# Changing a minibinder against tropinone reductase

The target was tropinone reductase from Fagaceae, or possibly one domain of it: MPDAEIGNRESRWSLQGMTALVTGGTKGIGYAVVEELASLGASIHTCSRDEAQLNVCLHEWKAKGFQVTSSVCDVASQAQ

The starting design was a minibinder of 69 residues: QETSWEKFKRTAREAFRERGISDELVDAALEAVERLFRSELLRDGSAVVVLVRPDDGKSARAAFVFENQ

A model of the two together, with the target as the first chain:
Amino acid sequence: MPDAEIGNRESRWSLQGMTALVTGGTKGIGYAVVEELASLGASIHTCSRDEAQLNVCLHEWKAKGFQVTSSVCDVASQAQ
Amino acid sequence: QETSWEKFKRTAREAFRERGISDELVDAALEAVERLFRSELLRDGSAVVVLVRPDDGKSARAAFVFENQ
């Protein structure tokens, strides 16, 4: 069990068992949201219009042990 | 042919189905995302976050809209 030191992954705030859909997860606020939610145990499905940036983020997230899936998509222009 | 939006929806359903979340709930979440981005009130760079509890699988627990600054 985690001890009294605040900041341990699952002992402070756990989202284990939660799933999140996050649009625009490779930059700005979306990126910060993916990082925070995944670090707390959530599984994330996200997207980005920038495929190269998405691939970079996915490699980094996998290296951190985060459960993240994604698709390349520009949600803002999806009305096309 | 499958658009990138259709692929995003399909992959979201697949990912969430593996976690016990119904396609109906995923589709509702995706429709909310679509409506928000079709709204002229959101800008490029906005993020939408929908949290789903897997033991229910039928309802979102929270939805958040963040706008880039």

In the starting model, the binder's first strand ran alongside a target strand, with binder Val48, Val50 and Val52 making backbone hydrogen bonds to target Thr23, Leu21 and Thr19. The binder's first helix lay across the target's sheet, setting Phe8 and Phe16 against target Leu21 and His45. Its second helix reached target Val75 and Ala76, while its second strand met target Ile29 and Val33.

Every structure and every shift in binding described here was predicted, and none was measured. Each mutant was built on the best design so far, called the working design, and compared with it.

## Serine 4 to glutamine

Changing serine 4 to glutamine yielded a binder predicted to grip the target about as firmly as the starting design. In the first helix, Ser4 rested against target Cys73, and the longer glutamine reached target Val72 as well. That extra touch near the end of the helix apparently added little, and the serine stayed.

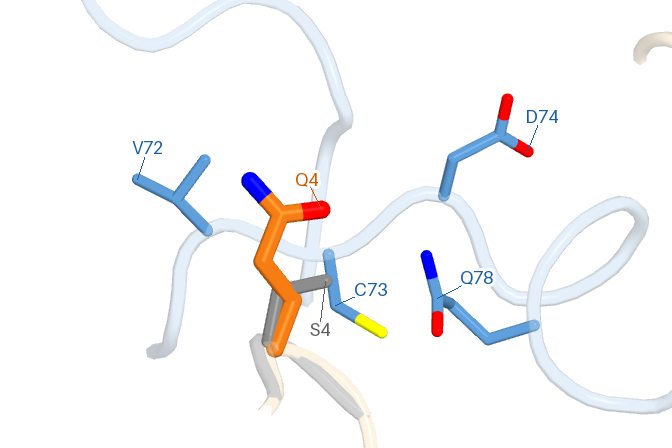
Serine 4 to glutamine, with the old side chain in gray, the new one in orange, and target Val72, Cys73, Asp74 and Gln78 in blue. Throughout, dashed lines are the polar contacts of just the one model drawn; some don't hold up in repeat predictions, and the text doesn't count them.

## Phenylalanine 37 to glutamine

Predicted binding was improved by changing phenylalanine 37 to glutamine. From the second helix, the ring had leaned on target Thr23, Val75 and Ala76. The amide instead hydrogen-bonded to the backbone of target Val75 and to target Gln80, which suggests that this patch suited a polar partner better than a hydrophobic cover. Elsewhere, binder Phe8, Val48 and Asn68 gained contacts, while binder Phe66 left target Val33. Gln37 entered the working design.

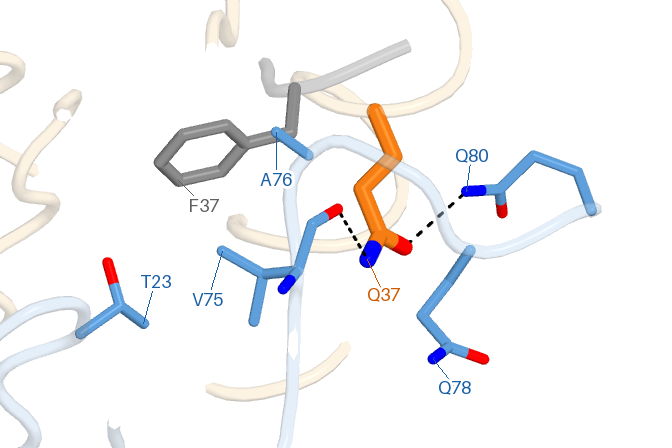
Phenylalanine 37 to glutamine, beside target Thr23, Val75, Ala76, Gln78 and Gln80.

## Phenylalanine 16 to tryptophan and glutamate 67 to phenylalanine

After phenylalanine 16 went to tryptophan and glutamate 67 to phenylalanine, computed binding improved. In the first helix, Trp16 kept target Thr19 and Leu21 but exchanged His45 for Ala20. In the second strand, Glu67 had only grazed target Ile29, whereas Phe67 settled against it, a natural pairing of hydrophobic side chains. Binder Asp44 also gained a salt bridge to target Lys27. Both changes were carried forward, although this mutant alone could not divide the credit.

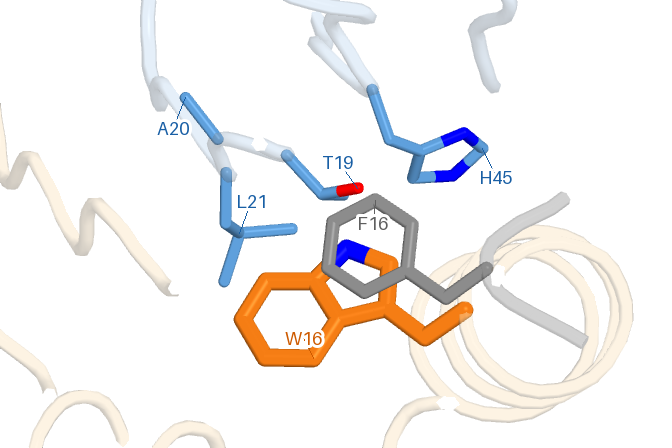
Phenylalanine 16 to tryptophan, with target Thr19, Ala20, Leu21 and His45.

## Phenylalanine 8 to tyrosine and arginine 43 to glutamine

My reading of the prediction for phenylalanine 8 to tyrosine with arginine 43 to glutamine was a probable loss in affinity. Phe8 had sat among target Leu21, His45, Cys47, Ser71 and Cys73. Tyrosine added hydrogen bonding with target His45 and a contact with Thr46, but lost Leu21. Binder position 43, in a loop, only brushed target Ala76 with either side chain. The hydroxyl may have cost more to bury than its bonding repaid, though the loop change could also have contributed. Neither was kept.

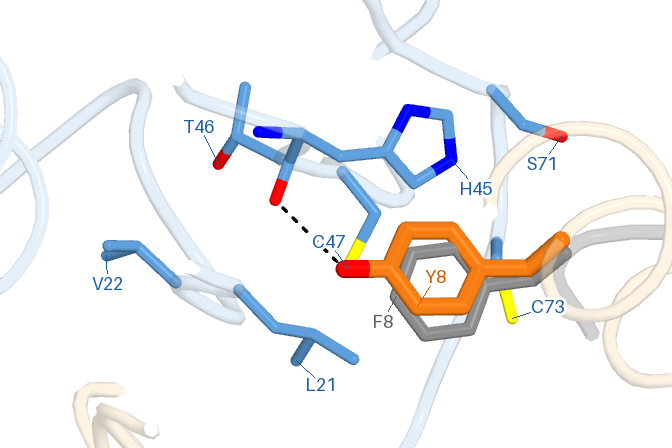
Phenylalanine 8 to tyrosine, among target Leu21, His45, Thr46, Cys47, Ser71 and Cys73.

## Tryptophan 16 to tyrosine and leucine 42 to phenylalanine

Together, tryptophan 16 to tyrosine and leucine 42 to phenylalanine sharply lowered predicted affinity. Tyr16 held target Thr19 and Leu21 but no longer met Ala20. In the loop, Leu42 had fitted against target Val75 and Ala76, whereas phenylalanine scarcely reached Val75. Binder Gln37 lost its hydrogen bond to target Val75, and binder Asp44 its salt bridge. Those nearby losses hint that the ring displaced the loop, but the changes were not separated. Both were dropped.

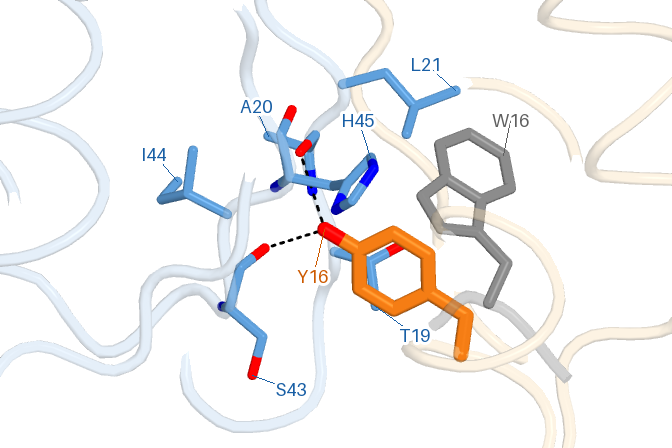
Tryptophan 16 to tyrosine, near target Thr19, Ala20, Leu21 and His45.

## Alanine 47 to isoleucine

With alanine 47 changed to isoleucine, the binder was predicted to stick far worse than the working design. Ala47, in the first strand, lay just within reach of target Thr23, Ile29 and Gly30. Isoleucine pressed against Ile29 and Gly30, yet the salt bridge from binder Asp44 to target Lys27 disappeared. There was probably too little room for a branched side chain without moving the adjoining binder loop. Alanine was retained.

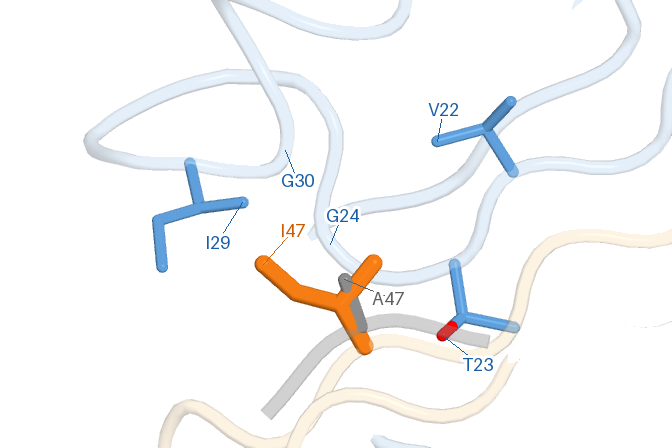
Alanine 47 to isoleucine, facing target Thr23, Gly24, Ile29 and Gly30.

## Arginine 43 to serine and alanine 47 to lysine

Arginine 43 to serine with alanine 47 to lysine gave a binder expected to hold the target much less firmly. Both original residues had made only glancing contact, Arg43 with target Ala76 and Ala47 around target Ile29. The mutant could not be placed reliably on the target, so there were no new contacts to interpret. Crowding at position 47 would fit both lysine and isoleucine, although the loss of Arg43 may also have mattered. The working design was unchanged.

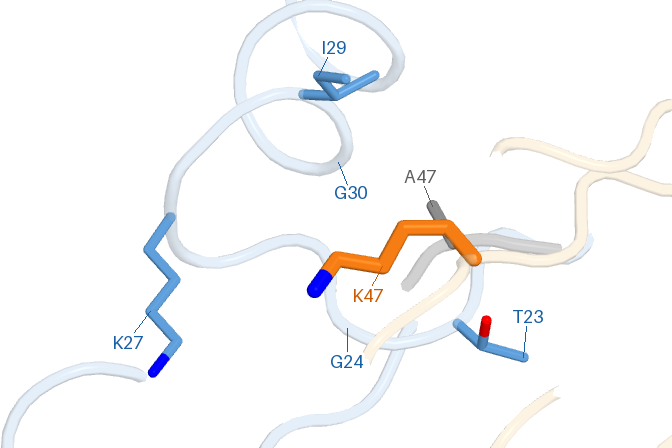
Alanine 47 to lysine, with target Thr23, Gly24, Lys27, Ile29 and Gly30.

## Phenylalanine 8 to methionine

Modelled binding was severely impaired by changing phenylalanine 8 to methionine. The ring had spanned the target's sheet from Leu21 across His45 and Cys47 to Ser71, and without it no trustworthy arrangement of the complex emerged. Methionine is hydrophobic but narrow and flexible, so I inferred that the broad, flat shape of the ring mattered here. Phe8 stayed.

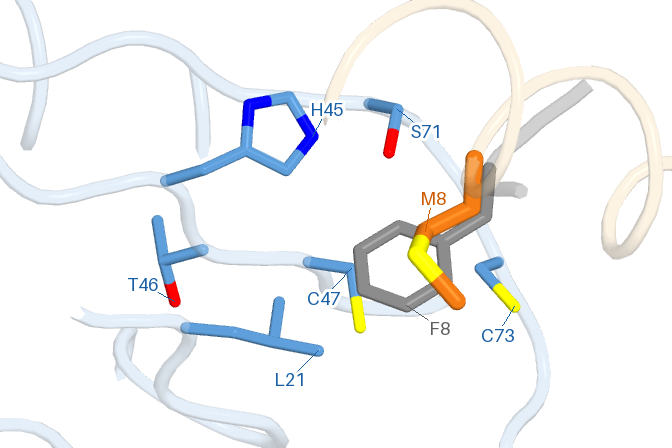
Phenylalanine 8 to methionine, with target Leu21, His45, Cys47, Ser71 and Cys73.

## Leucine 42 to isoleucine and valine 49 to tryptophan

After leucine 42 went to isoleucine and valine 49 to tryptophan, predicted binding deteriorated greatly. Ile42 still touched target Val75 and Ala76, and Trp49, in the first strand, met target Val22 and Val33 as valine had. The contacts did not explain the loss. An indole might have been too bulky for that space, or the altered branching awkward for the loop. Neither change was adopted.

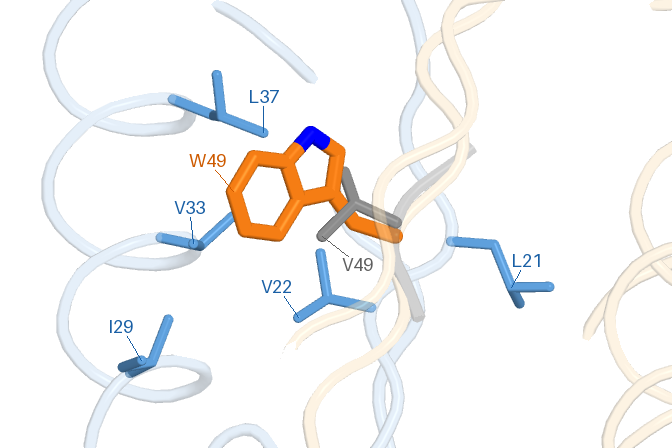
Valine 49 to tryptophan, beside target Val22, Ile29, Val33 and Leu37.

## Arginine 53 to leucine

For arginine 53 to leucine, I read the prediction as a large loss in affinity. Arg53, in the loop after the first strand, had only skimmed target Met18, yet the leucine mutant had no dependable position on the target. So light a contact could not account for that. Perhaps a charged residue helped this part of the binder keep its shape. The arginine remained.

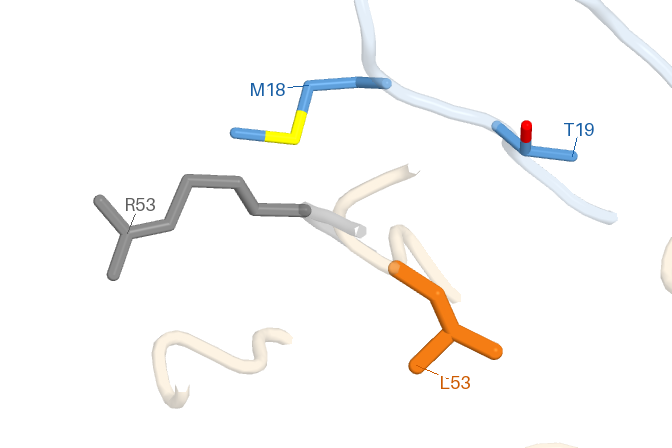
Arginine 53 to leucine, near target Met18 and Thr19.

## Leucine 42 to glycine and valine 52 to threonine

Changing leucine 42 to glycine and valine 52 to threonine cut computed affinity steeply. Leu42 had covered target Val75 and Ala76, and Val52 had paired with the backbone of target Thr19. The mutant's placement was too uncertain to give contacts. Glycine removes a hydrophobic side chain and loosens a loop, while threonine puts a hydroxyl where a methyl was, so either could have been responsible. Both were discarded.

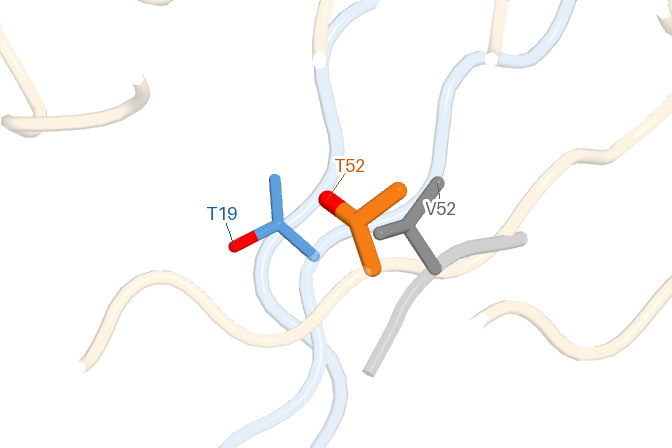
Valine 52 to threonine, alongside target Thr19.

## Glutamine 37 to arginine

With glutamine 37 changed to arginine, the binder was expected to stick about as well as the working design. Arginine preserved the hydrogen bond to the backbone of target Val75 and added bonds with target Ser77 and Gln78. A long hydrogen-bond donor seemed to be enough here, with the extra bonds perhaps offset by the cost of ordering a charged side chain. Gln37 was kept.

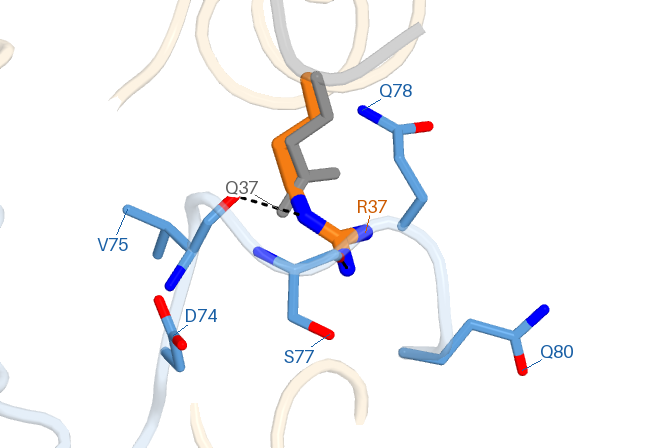
Glutamine 37 to arginine, with target Asp74, Val75, Ser77, Gln78 and Gln80.

## Alanine 12 to valine

Alanine 12 to valine yielded a binder predicted to grip the target less firmly. Ala12, in the first helix, had lain against target His45 and made a backbone hydrogen bond to it. Valine still touched the histidine, but that bond vanished, as did the one from binder Thr11. Binder Gln37 also shifted its bond from the backbone of target Val75 to that of Ser77. The added methyl groups probably nudged the helix away from the histidine, and the change was rejected.

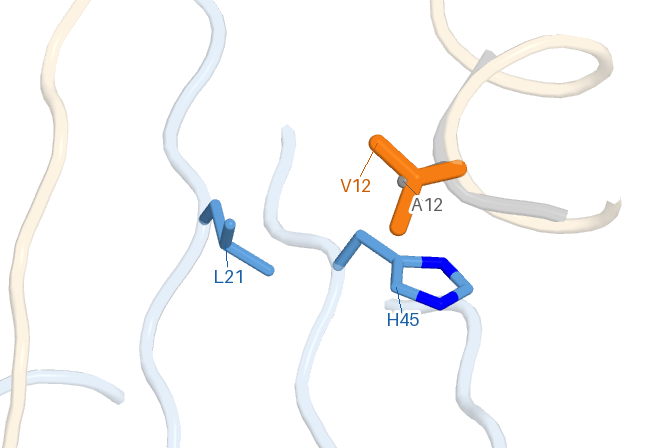
Alanine 12 to valine, next to target Leu21 and His45.

## Arginine 19 to leucine and leucine 42 to methionine

With arginine 19 to leucine and leucine 42 to methionine, predicted binding was badly impaired. Arg19 had rested on target Ser43 from the end of the first helix, and Leu42 on target Val75 and Ala76. No reliable complex was obtained for the mutant. Every mutant that replaced Leu42 had fared much worse, but each carried a second change, so the leucine's importance remained an inference. Both original residues stayed.

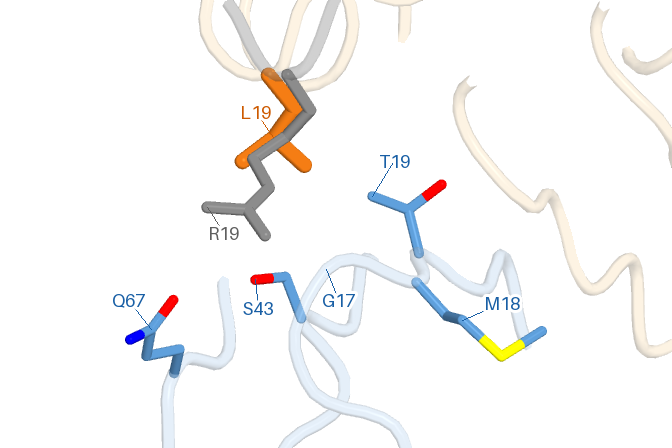
Arginine 19 to leucine, near target Thr19, Ser43 and Gln67.

## Tryptophan 16 to phenylalanine

After tryptophan 16 was changed to phenylalanine, modelled binding improved. The smaller ring touched the same target residues, Thr19, Ala20 and Leu21, while binder Leu51 gained target Leu15. The contacts at position 16 offered no explanation, though phenylalanine may simply have fitted more easily.

This reversal was carried forward, and it clarified the earlier paired change. The working design now differed from the phenylalanine 37 to glutamine mutant only by Phe67, so that residue had evidently supplied the gain.

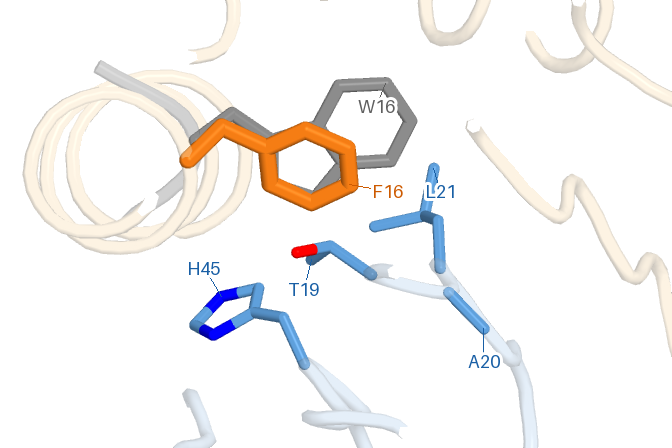
Tryptophan 16 to phenylalanine, with target Thr19, Ala20, Leu21 and His45.

## Alanine 15 to serine and valine 52 to methionine

My reading of the prediction for alanine 15 to serine with valine 52 to methionine was a probable gain in affinity. In the first helix, Ala15 had touched target His45, whereas serine hydrogen-bonded to target Thr69. Met52 kept the backbone pairing with target Thr19. Binder Phe16 regained target His45, and binder Leu51 lost target Leu15. The new hydrogen bond was a plausible source of the gain, but neither change was tested alone. Both joined the working design.

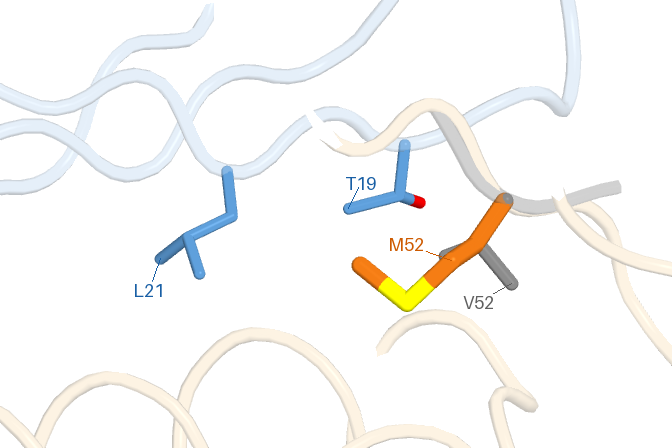
Valine 52 to methionine, beside target Thr19 and Leu21.

## The final design

That mutant was the best overall, with this sequence: QETSWEKFKRTARESFRERGISDELVDAALEAVERLQRSELLRDGSAVVVLMRPDDGKSARAAFVFFNQ

It differed from the start by Ser15, Gln37, Met52 and Phe67. It was predicted to bind far better than the starting design, and its interface was modelled with confidence.

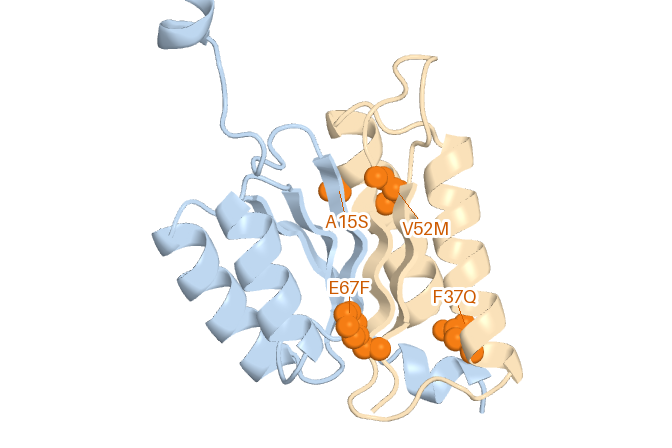
The whole final complex, with the target in pale blue, the binder in pale orange, and side chains that differ from the start as orange spheres.

## What this target wants from a binder

The predictions favored a binder that paired its backbone at positions 48, 50 and 52 with the target strand from Thr19 to Thr23, and laid a helix over target Leu21 and His45. On that helix, phenylalanine did best at positions 8 and 16, and a small alanine at 12 appeared to leave room for hydrogen bonds to the histidine. Binder Ser15 and Met52 were favored as a pair.

Around that core, the models preferred a long hydrogen-bond donor, glutamine or arginine, at binder position 37 for the backbone of target Val75, and a hydrophobic ring at 67 for target Ile29. The best design also kept binder Leu42 against target Val75 and Ala76, and binder Asp44 in salt bridges with target Lys27 and Arg49.

The predictions argued against extra bulk at binder positions 12 and 47, methionine at 8, and leucine at 53. Less certainly, because the changes came in pairs, they discouraged tyrosine at 8 or 16, tryptophan at 49, and replacing binder Arg19 or Leu42. Additional contacts alone did not ensure better predicted binding, which seemed to depend on side chains fitting without disturbing the polar bonds around them.